The site to be bound on the UPF0102 protein UX98_C0014G0012, from the Parcubacteria group, is an exposed strand edge flanked by a helix and a tryptophan-bearing tail. A partner must replace the water around its backbone while accommodating both greasy and charged side chains. We start from a 90-residue minibinder. None of these binders has been made or assayed; structures and binding effects alike are predictions.

Target sequence: MWWGKDPILPDWNSRKAVGQWGEEVAALYLKNKGYIIVARHWTHRIGELDIVTRGKDGRIIFVEVKTRTSNRFGSPEDAIGPWKQERLRRTANVYMLKNRLQDVPYQIDSVAVIYDYALKQTTIRHLENVINADR

Starting binder: KKKRRRRRNRRFETKIKISDNKDGDEDLYDVFISITVTSGKNKLTLVVLFPVPKGSEESVKKIKDSIKAMEKKLEKEMDEILEKEEELEE

Modelled complex:
């Protein structure tokens, strides 16, 4: 079953709990899509990577996760700003080098996890390849 | 300037799964709807999960309405992505 363990809804007043819930939902979605989770919360002194996966074709896919409880369509908060894009790209490159994956293609995706409290509805928005790797 | 409006060769892929309610409520199903739109190199997926009452015509209507709303959102977002690509080419 692609939900394996159903994520328990978080304390919506806790930013930490909400973020953890959203990342768990994203991980389940990515597994159901056929991706293999190879790391979560990977940390280096230059930055952090939320979820690192390997796609069906062997490509490494870094997934930035945002969680919110608003269902406003197309929110500017869903976009990854230029400073964060550059930091993500640099951190991804370090990950690839440290794991001897420099000859493997990679991409960076964004996943927004949105819970609508009034409708009790979960929405996932996945935009592939939002940040091109410099190669 | 004559600009080809476009032959938006968009491909939509829809997957629907209905399963027992995650909280064990015997009167509910959980509905999973995933719609992916692809146009050239651009790929965007929207997934919606919600419970519905079993044996209800309102549940069927909600599923159909959700699919239409998801398709509309995906069309709009893809239009925005492609419009930005055209601006960069000019």

The binder's third strand pairs with the target edge from Thr122 to Glu128, and its helix reaches target Arg125 and Leu127. Each design is compared with the reference, the best binder so far. Mutated residues are always the binder's, and the partners they touch are the target's.

## Design 1

Leu44 to Met and Leu46 to Arg alter leucines lying against Leu127 and against Thr123 and Arg125, respectively; Glu77 to Asn replaces a salt-bridge partner of Arg125. By the model's reckoning, this binder is far weaker than the reference. Met44 still meets Leu127, but Asn77 makes no lasting contact and Arg46 sits beside Arg125. Trading attraction for repulsion probably hurts.

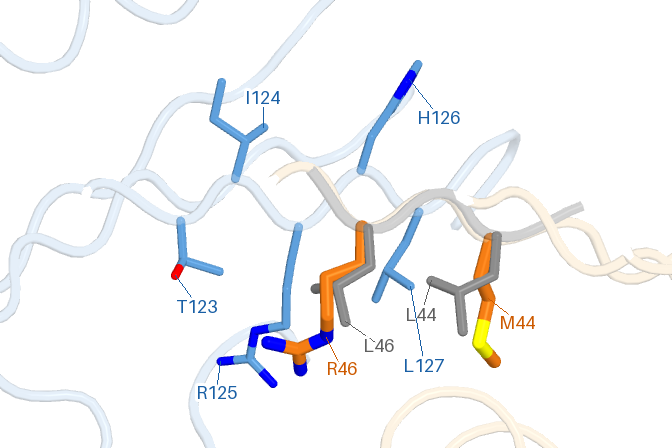
Leu46 to Arg and Leu44 to Met near target Arg125 and Leu127, with old side chains gray, new ones orange and target residues blue. Dashes in these pictures mark polar contacts in a single prediction; the text goes by what most predictions agree on, which may be fewer bonds.

## Design 2

Pro51 to Lys replaces a residue that grazes Lys120, and Glu77 to Asp shortens the acid paired with Arg125. The binding prediction is a gain, making this the reference. Asp77 keeps the salt bridge, Lys51 forms one with Asp6, and binder Val48 and Met70 now meet target Phe73. The added charge pair may help, though the mutations are not separated.

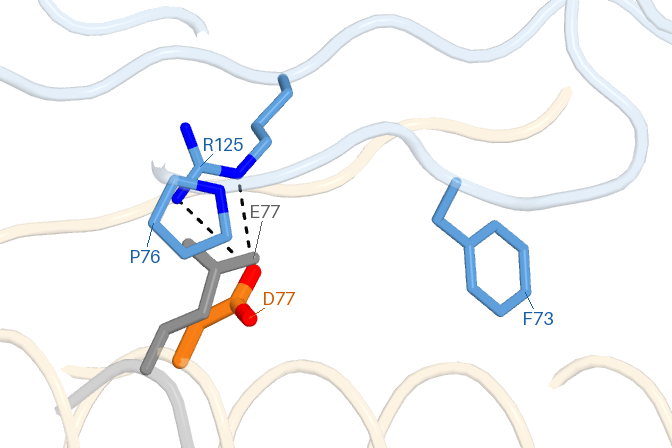
Glu77 to Asp, with target Phe73, Pro76 and Arg125.

## Design 3

Ser19 to Ala, Phe32 to Ala and Lys73 to Ala trim side chains that respectively brush Trp2, rest on Trp2 and lie against target Phe73. Predicted affinity holds about steady, and the reference stays. Ala19 loses touch, but the other alanines still reach their aromatic partners, suggesting that the larger side chains add little.

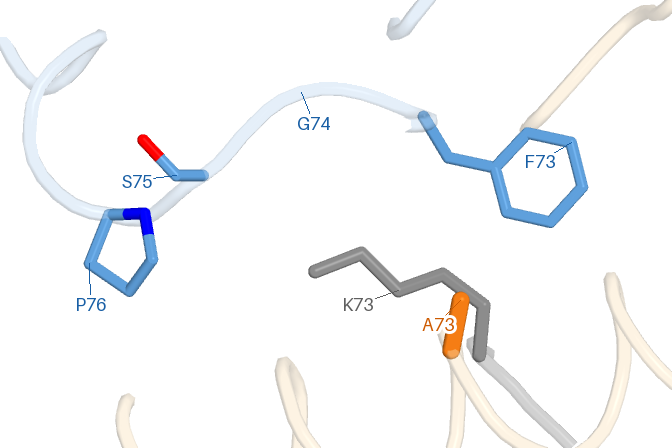
Binder Lys73 to Ala, with target Phe73 through Pro76.

## Design 4

Asp30 to Leu changes a residue without a stable partner, Leu46 to Asp one touching Phe73, Thr123 and Arg125, and Asp77 to Leu the acid bridging to Arg125. Computed binding comes out much weaker. The binder shifts: Asp46 takes over the bridge and Leu30 finds Trp3 and Leu28, but binder Ile81 leaves Leu127. An acid on the strand apparently cannot stand in for the one on the helix.

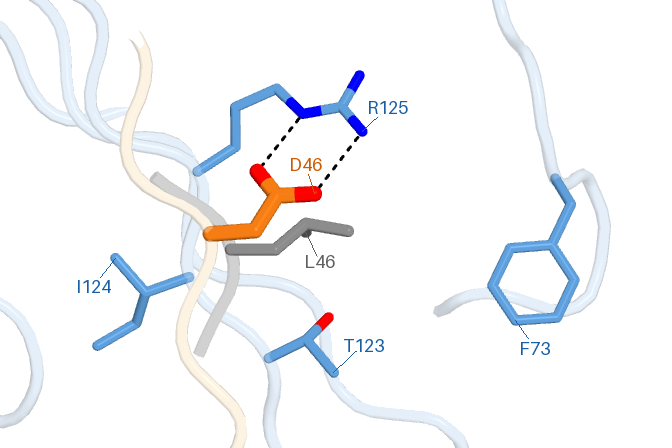
Leu46 to Asp, with target Phe73, Thr123 and Arg125.

## Design 5

Lys43 to Asn alters a residue backbone-paired with Glu128, Leu44 to His one covering Arg125 and Leu127, and Asp77 to Gln the partner of Arg125. This design brings a large predicted loss. The pose moves, and although His44 hydrogen-bonds to Arg125, the backbone bond at 43, the salt bridge and binder Ile81's contact all disappear. Neutral polar groups seem poor replacements here.

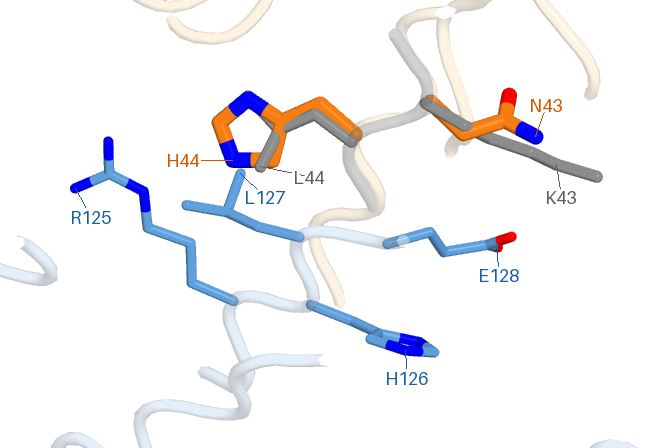
Leu44 to His and Lys43 to Asn, with target Arg125 through Glu128.

## Design 6

Phe32 to Gln removes a ring from Trp2, and Lys43 to Arg changes the base beside Glu128. Against the reference, the design roughly ties on predicted affinity and is not kept. Gln32 only skims target Asn32. Arg43 retains the backbone bond and bridges to Glu128, but also approaches Lys33, so attraction and repulsion may cancel.

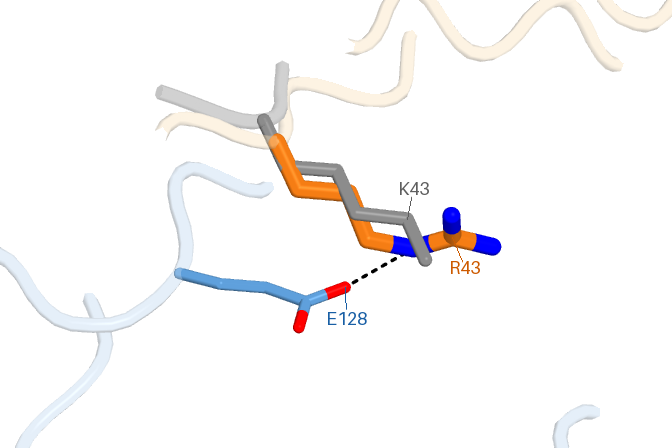
Lys43 to Arg, with target Glu128.

## Design 7

Lys17 to Glu replaces a residue resting on Trp2, Ser34 to Asp one with no regular partner, and Lys62 to Arg one grazing Leu119. The model rates this a stronger binder, and it becomes the reference. Glu17 hardly reaches Trp2, Asp34 pairs with Lys33, and Arg62 hydrogen-bonds to Gln121 and the Leu119 backbone. These polar links plausibly outweigh the contacts that binder Val48 and Met70 lose with Phe73, though credit cannot be divided.

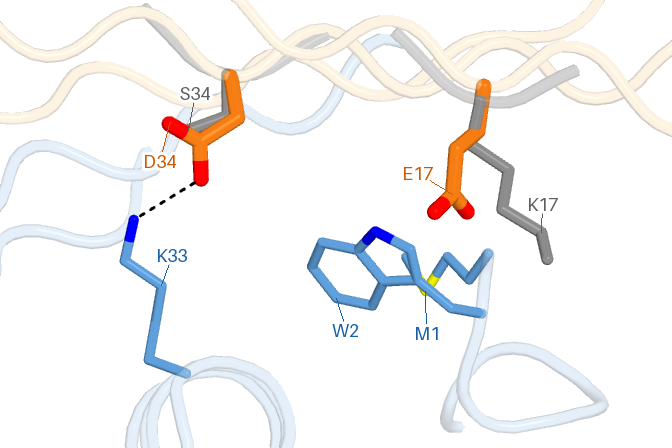
Lys17 to Glu and Ser34 to Asp, with target Met1, Trp2 and Lys33.

## Design 8

Leu46 to Tyr and Leu49 to Tyr enlarge residues lying against Arg125 and Thr122, respectively. The prediction is essentially no change, so the reference stands. Tyr46 hydrogen-bonds to Arg125, while Tyr49 keeps its backbone pairing, reaches Trp3 and bonds to Asp6. The rings fit, but the new bonds may merely replace bonds to water.

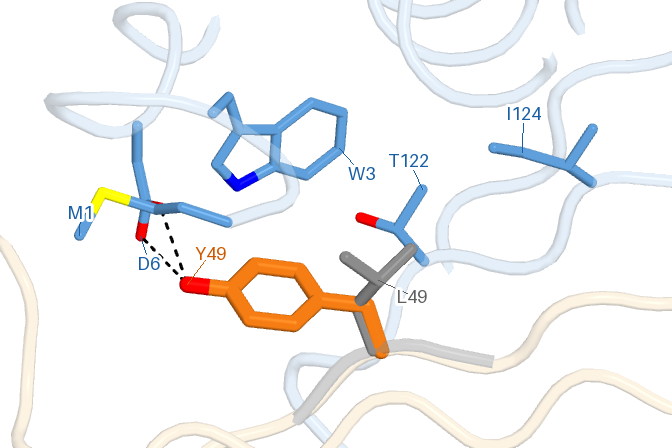
Leu49 to Tyr, with target Trp3, Asp6 and Thr122.

## Design 9

Asp30 to Met changes an unengaged residue, Thr45 to Ser one backbone-paired with His126, and Arg62 to Gln the link to Leu119 and Gln121. With these introduced, predicted affinity falls. Met30 just brushes Asp6 and Ser45 keeps the pairing, but Gln62 disengages. Losing the arginine's bonds is a likely cause, though serine's weaker strand preference could contribute.

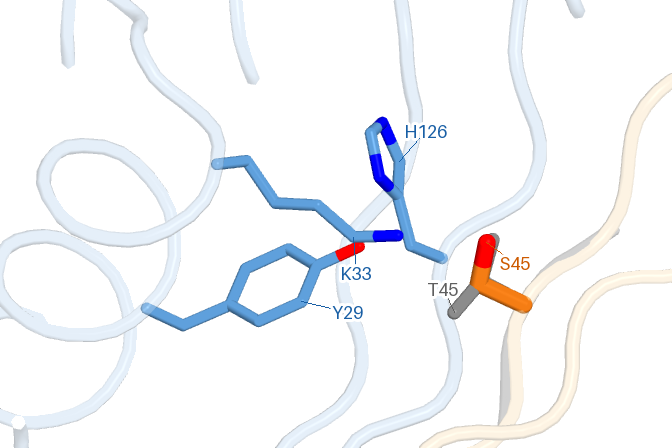
Thr45 to Ser, with target Tyr29, Lys33 and His126.

## Design 10

Phe32 to Ala trims the contact with Trp2, and Lys43 to Arg swaps a base that, in this reference, already bridges to Glu128. Modelled binding comes out about equal, and neither is retained. Ala32 still touches Trp2 and Arg43 preserves the lysine's interactions, so either base seems to serve.

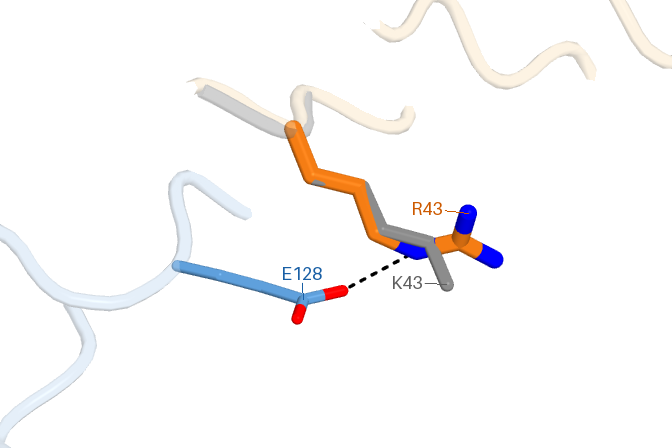
Lys43 to Arg beside target Glu128.

## Design 11

Phe32 to Val shrinks the neighbor of Trp2, and Val48 to Asn makes a residue touching Gln121 and Thr123 polar. The result is predicted parity, leaving the reference in place. Val32 keeps its contact and Asn48 hydrogen-bonds to Thr123, perhaps offsetting the bond that binder Arg62 loses to Gln121.

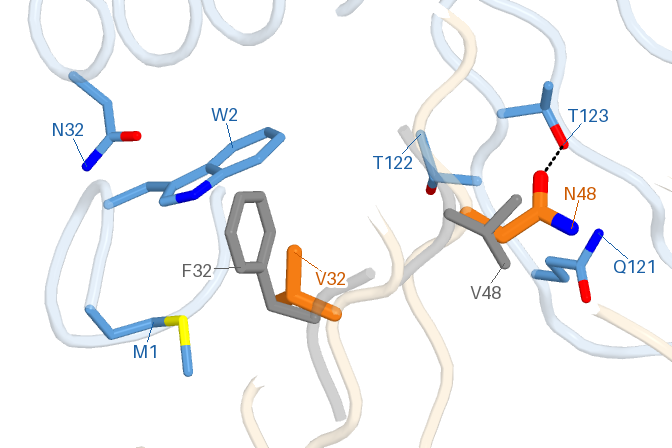
Val48 to Asn and Phe32 to Val, with target Trp2, Gln121 and Thr123.

## Design 12

Lys43 to Tyr, Thr45 to Asn and Leu49 to Asn alter residues backbone-paired with Glu128, His126 and Thr122, respectively. The design loses heavily on predicted affinity. The strand slips register: Tyr43 now pairs with His126 and Asn45 with Ile124, while Asn49 leaves Thr122 for Asp6. Asparagine's low strand propensity and the lost Glu128 salt bridge may both contribute.

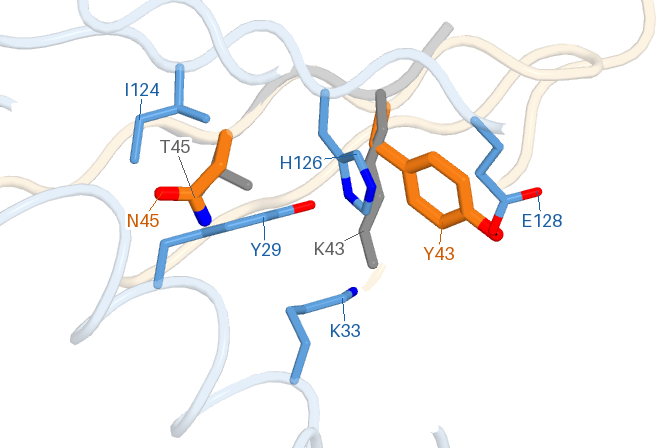
Lys43 to Tyr and Thr45 to Asn, with the old binder overlaid on the new pose, near target Ile124, His126 and Glu128.

## Design 13

Lys22 to Tyr changes a loop residue against Met1 and Gly4, Leu49 to Arg the partner of Thr122, and Phe50 to Gln a ring against Gln121. By the model's estimate, this binder is weaker. Tyr22 meets Gly4 and Lys5, Arg49 bridges to Asp6, and Gln50 bonds to Gln121, which binder Arg62 releases. The new polar links perhaps fail to repay the lost nonpolar packing.

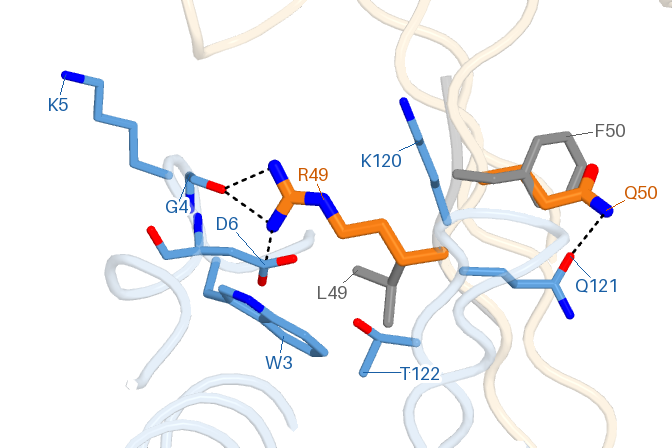
Leu49 to Arg and Phe50 to Gln, with target Gly4, Asp6, Gln121 and Thr122.

## Design 14

Phe32 to Trp enlarges the ring at Trp2, Phe50 to Leu removes the ring at Gln121, and Arg62 to Leu replaces the donor to Leu119 and Gln121. The computed verdict is a loss. Trp32 stays in contact, but Leu50 scarcely reaches Gln121, Leu62 has no partner, and binder Leu49 unpairs from Thr122. This end of the interface appears to fray.

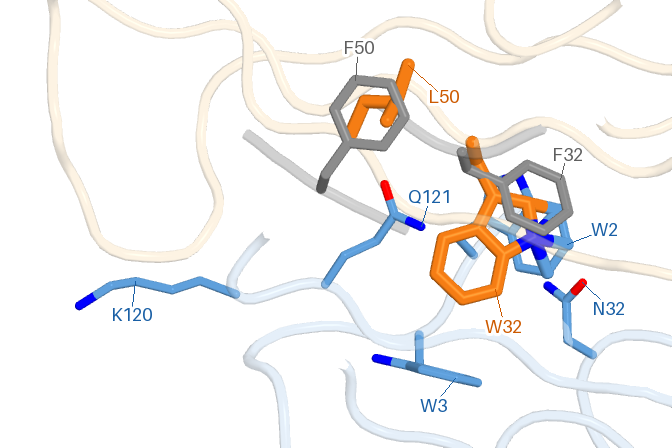
Phe32 to Trp and Phe50 to Leu, with target Trp2, Trp3 and Gln121.

## Design 15

Leu46 to Glu alters a neighbor of Arg125, Val47 to Leu a residue against Tyr29 and Ile124, and Phe50 to Tyr the ring at Gln121. Expected affinity drops. Glu46 bridges to Arg125, Leu47 additionally reaches Trp2, and Tyr50 stays on Gln121. Binder Leu44 leaves Arg125, but the contacts do not really explain the loss.

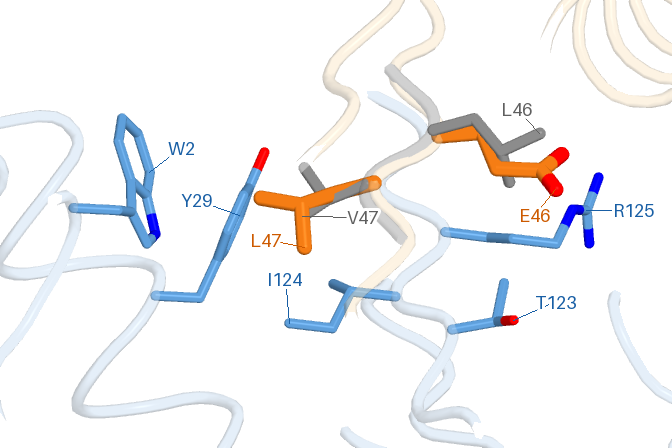
Val47 to Leu and Leu46 to Glu, with target Trp2, Tyr29, Ile124 and Arg125.

## Design 16

Lys22 to Leu changes the contact with Met1 and Gly4, while Leu46 to Val and Asp77 to Gln alter partners of Arg125. Predicted binding comes out far weaker. Leu22 retains Gly4, but Val46 and Gln77 only graze Arg125, and binder Leu44 and Ile81 lose Arg125 and Leu127, respectively. Stripping the arginine of both cover and countercharge is the likely cost.

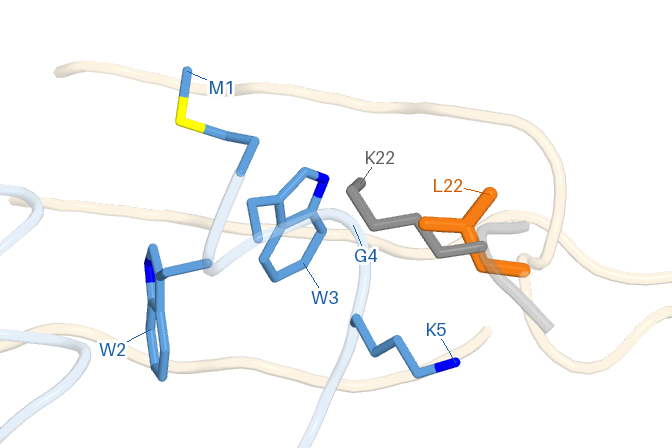
Lys22 to Leu, with target Met1 through Lys5.

## Design 17

Lys43 to His replaces the base bridging to Glu128, and Leu46 to Ala trims the leucine against Arg125. The model predicts an affinity loss. His43 keeps the backbone bond but no salt bridge, Ala46 hardly touches the target, and binder Leu44, Val48 and Ile81 each lose packing. Both the missing charge and the missing bulk could matter.

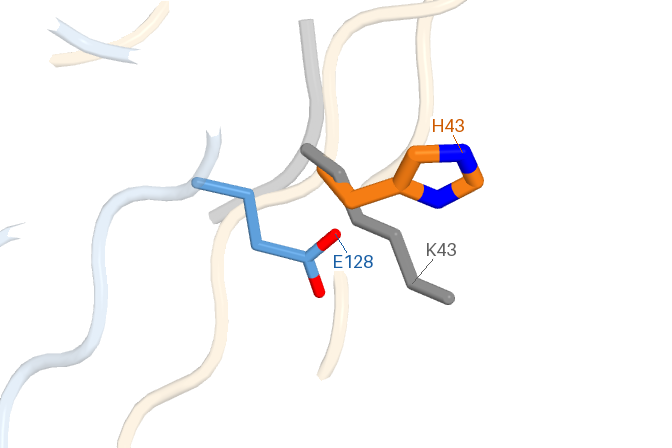
Lys43 to His, with target Glu128.

## Design 18

Phe32 to Gln, Lys43 to Asn and Asp77 to Gln replace the partners of Trp2, Glu128 and Arg125, respectively. Against the reference, the design loses badly on predicted affinity. The binder moves, none of the new residues holds a contact, and binder Asp34 parts from Lys33. Since Gln32 was tolerated in design 6, the lost charges are the likelier cause.

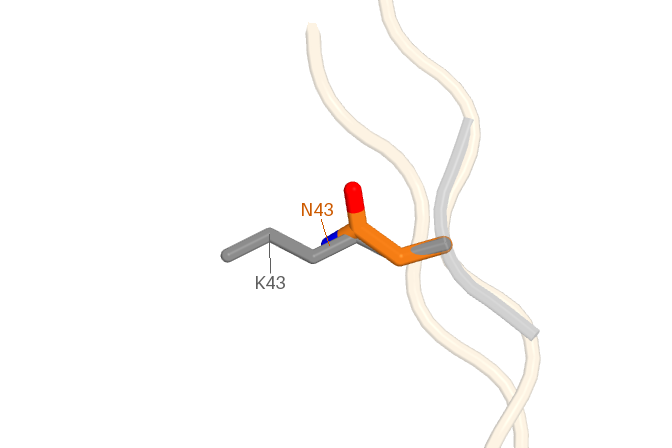
Lys43 to Asn, with the old binder overlaid on the new pose and no target residue near enough to draw.

## What the target wants

The best predicted binder is design 7, with a confidently modelled interface. It carries Pro51 to Lys and Glu77 to Asp from design 2, plus Lys17 to Glu, Ser34 to Asp and Lys62 to Arg.

Final binder: KKKRRRRRNRRFETKIEISDNKDGDEDLYDVFIDITVTSGKNKLTLVVLFKVPKGSEESVKRIKDSIKAMEKKLEKDMDEILEKEEELEE

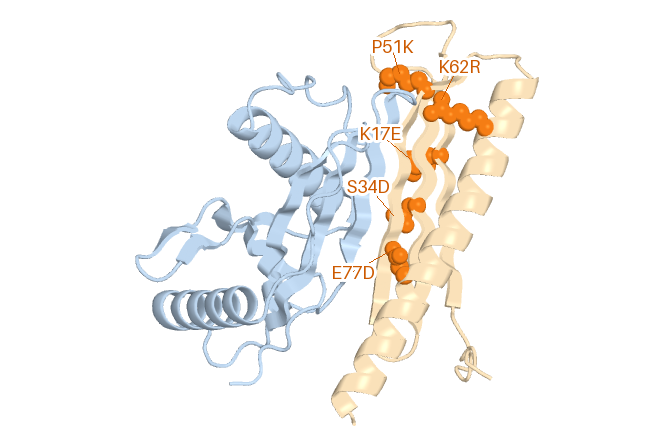
The final complex, target pale blue and binder pale orange, with side chains that differ from the start as orange spheres.

The predictions favor a binder strand paired in register through positions 43, 45, 47 and 49, surrounded by complementary charges. The clearest preference is an acid at binder 77 facing target Arg125: every design lacking it fares far worse, although always alongside other mutations. Also favored are binder Lys or Arg43 for target Glu128, Lys51 for Asp6, Asp34 for Lys33, and Arg62 for Leu119 and Gln121.

For packing, the predictions support Leu or Tyr at binder 46 and 49, and keeping Val47, Phe50, and the Leu44 and Ile81 that cover target Leu127. Binder position 32 is permissive, and 48 accepts Asn. The changes to avoid, judging from these combined mutations, are small or charged residues at 46, loss of charge at 43, 62 or 77, and asparagines where the strand pairs. Extra contacts are no guarantee of better predicted binding, particularly when existing ones are given up to make them.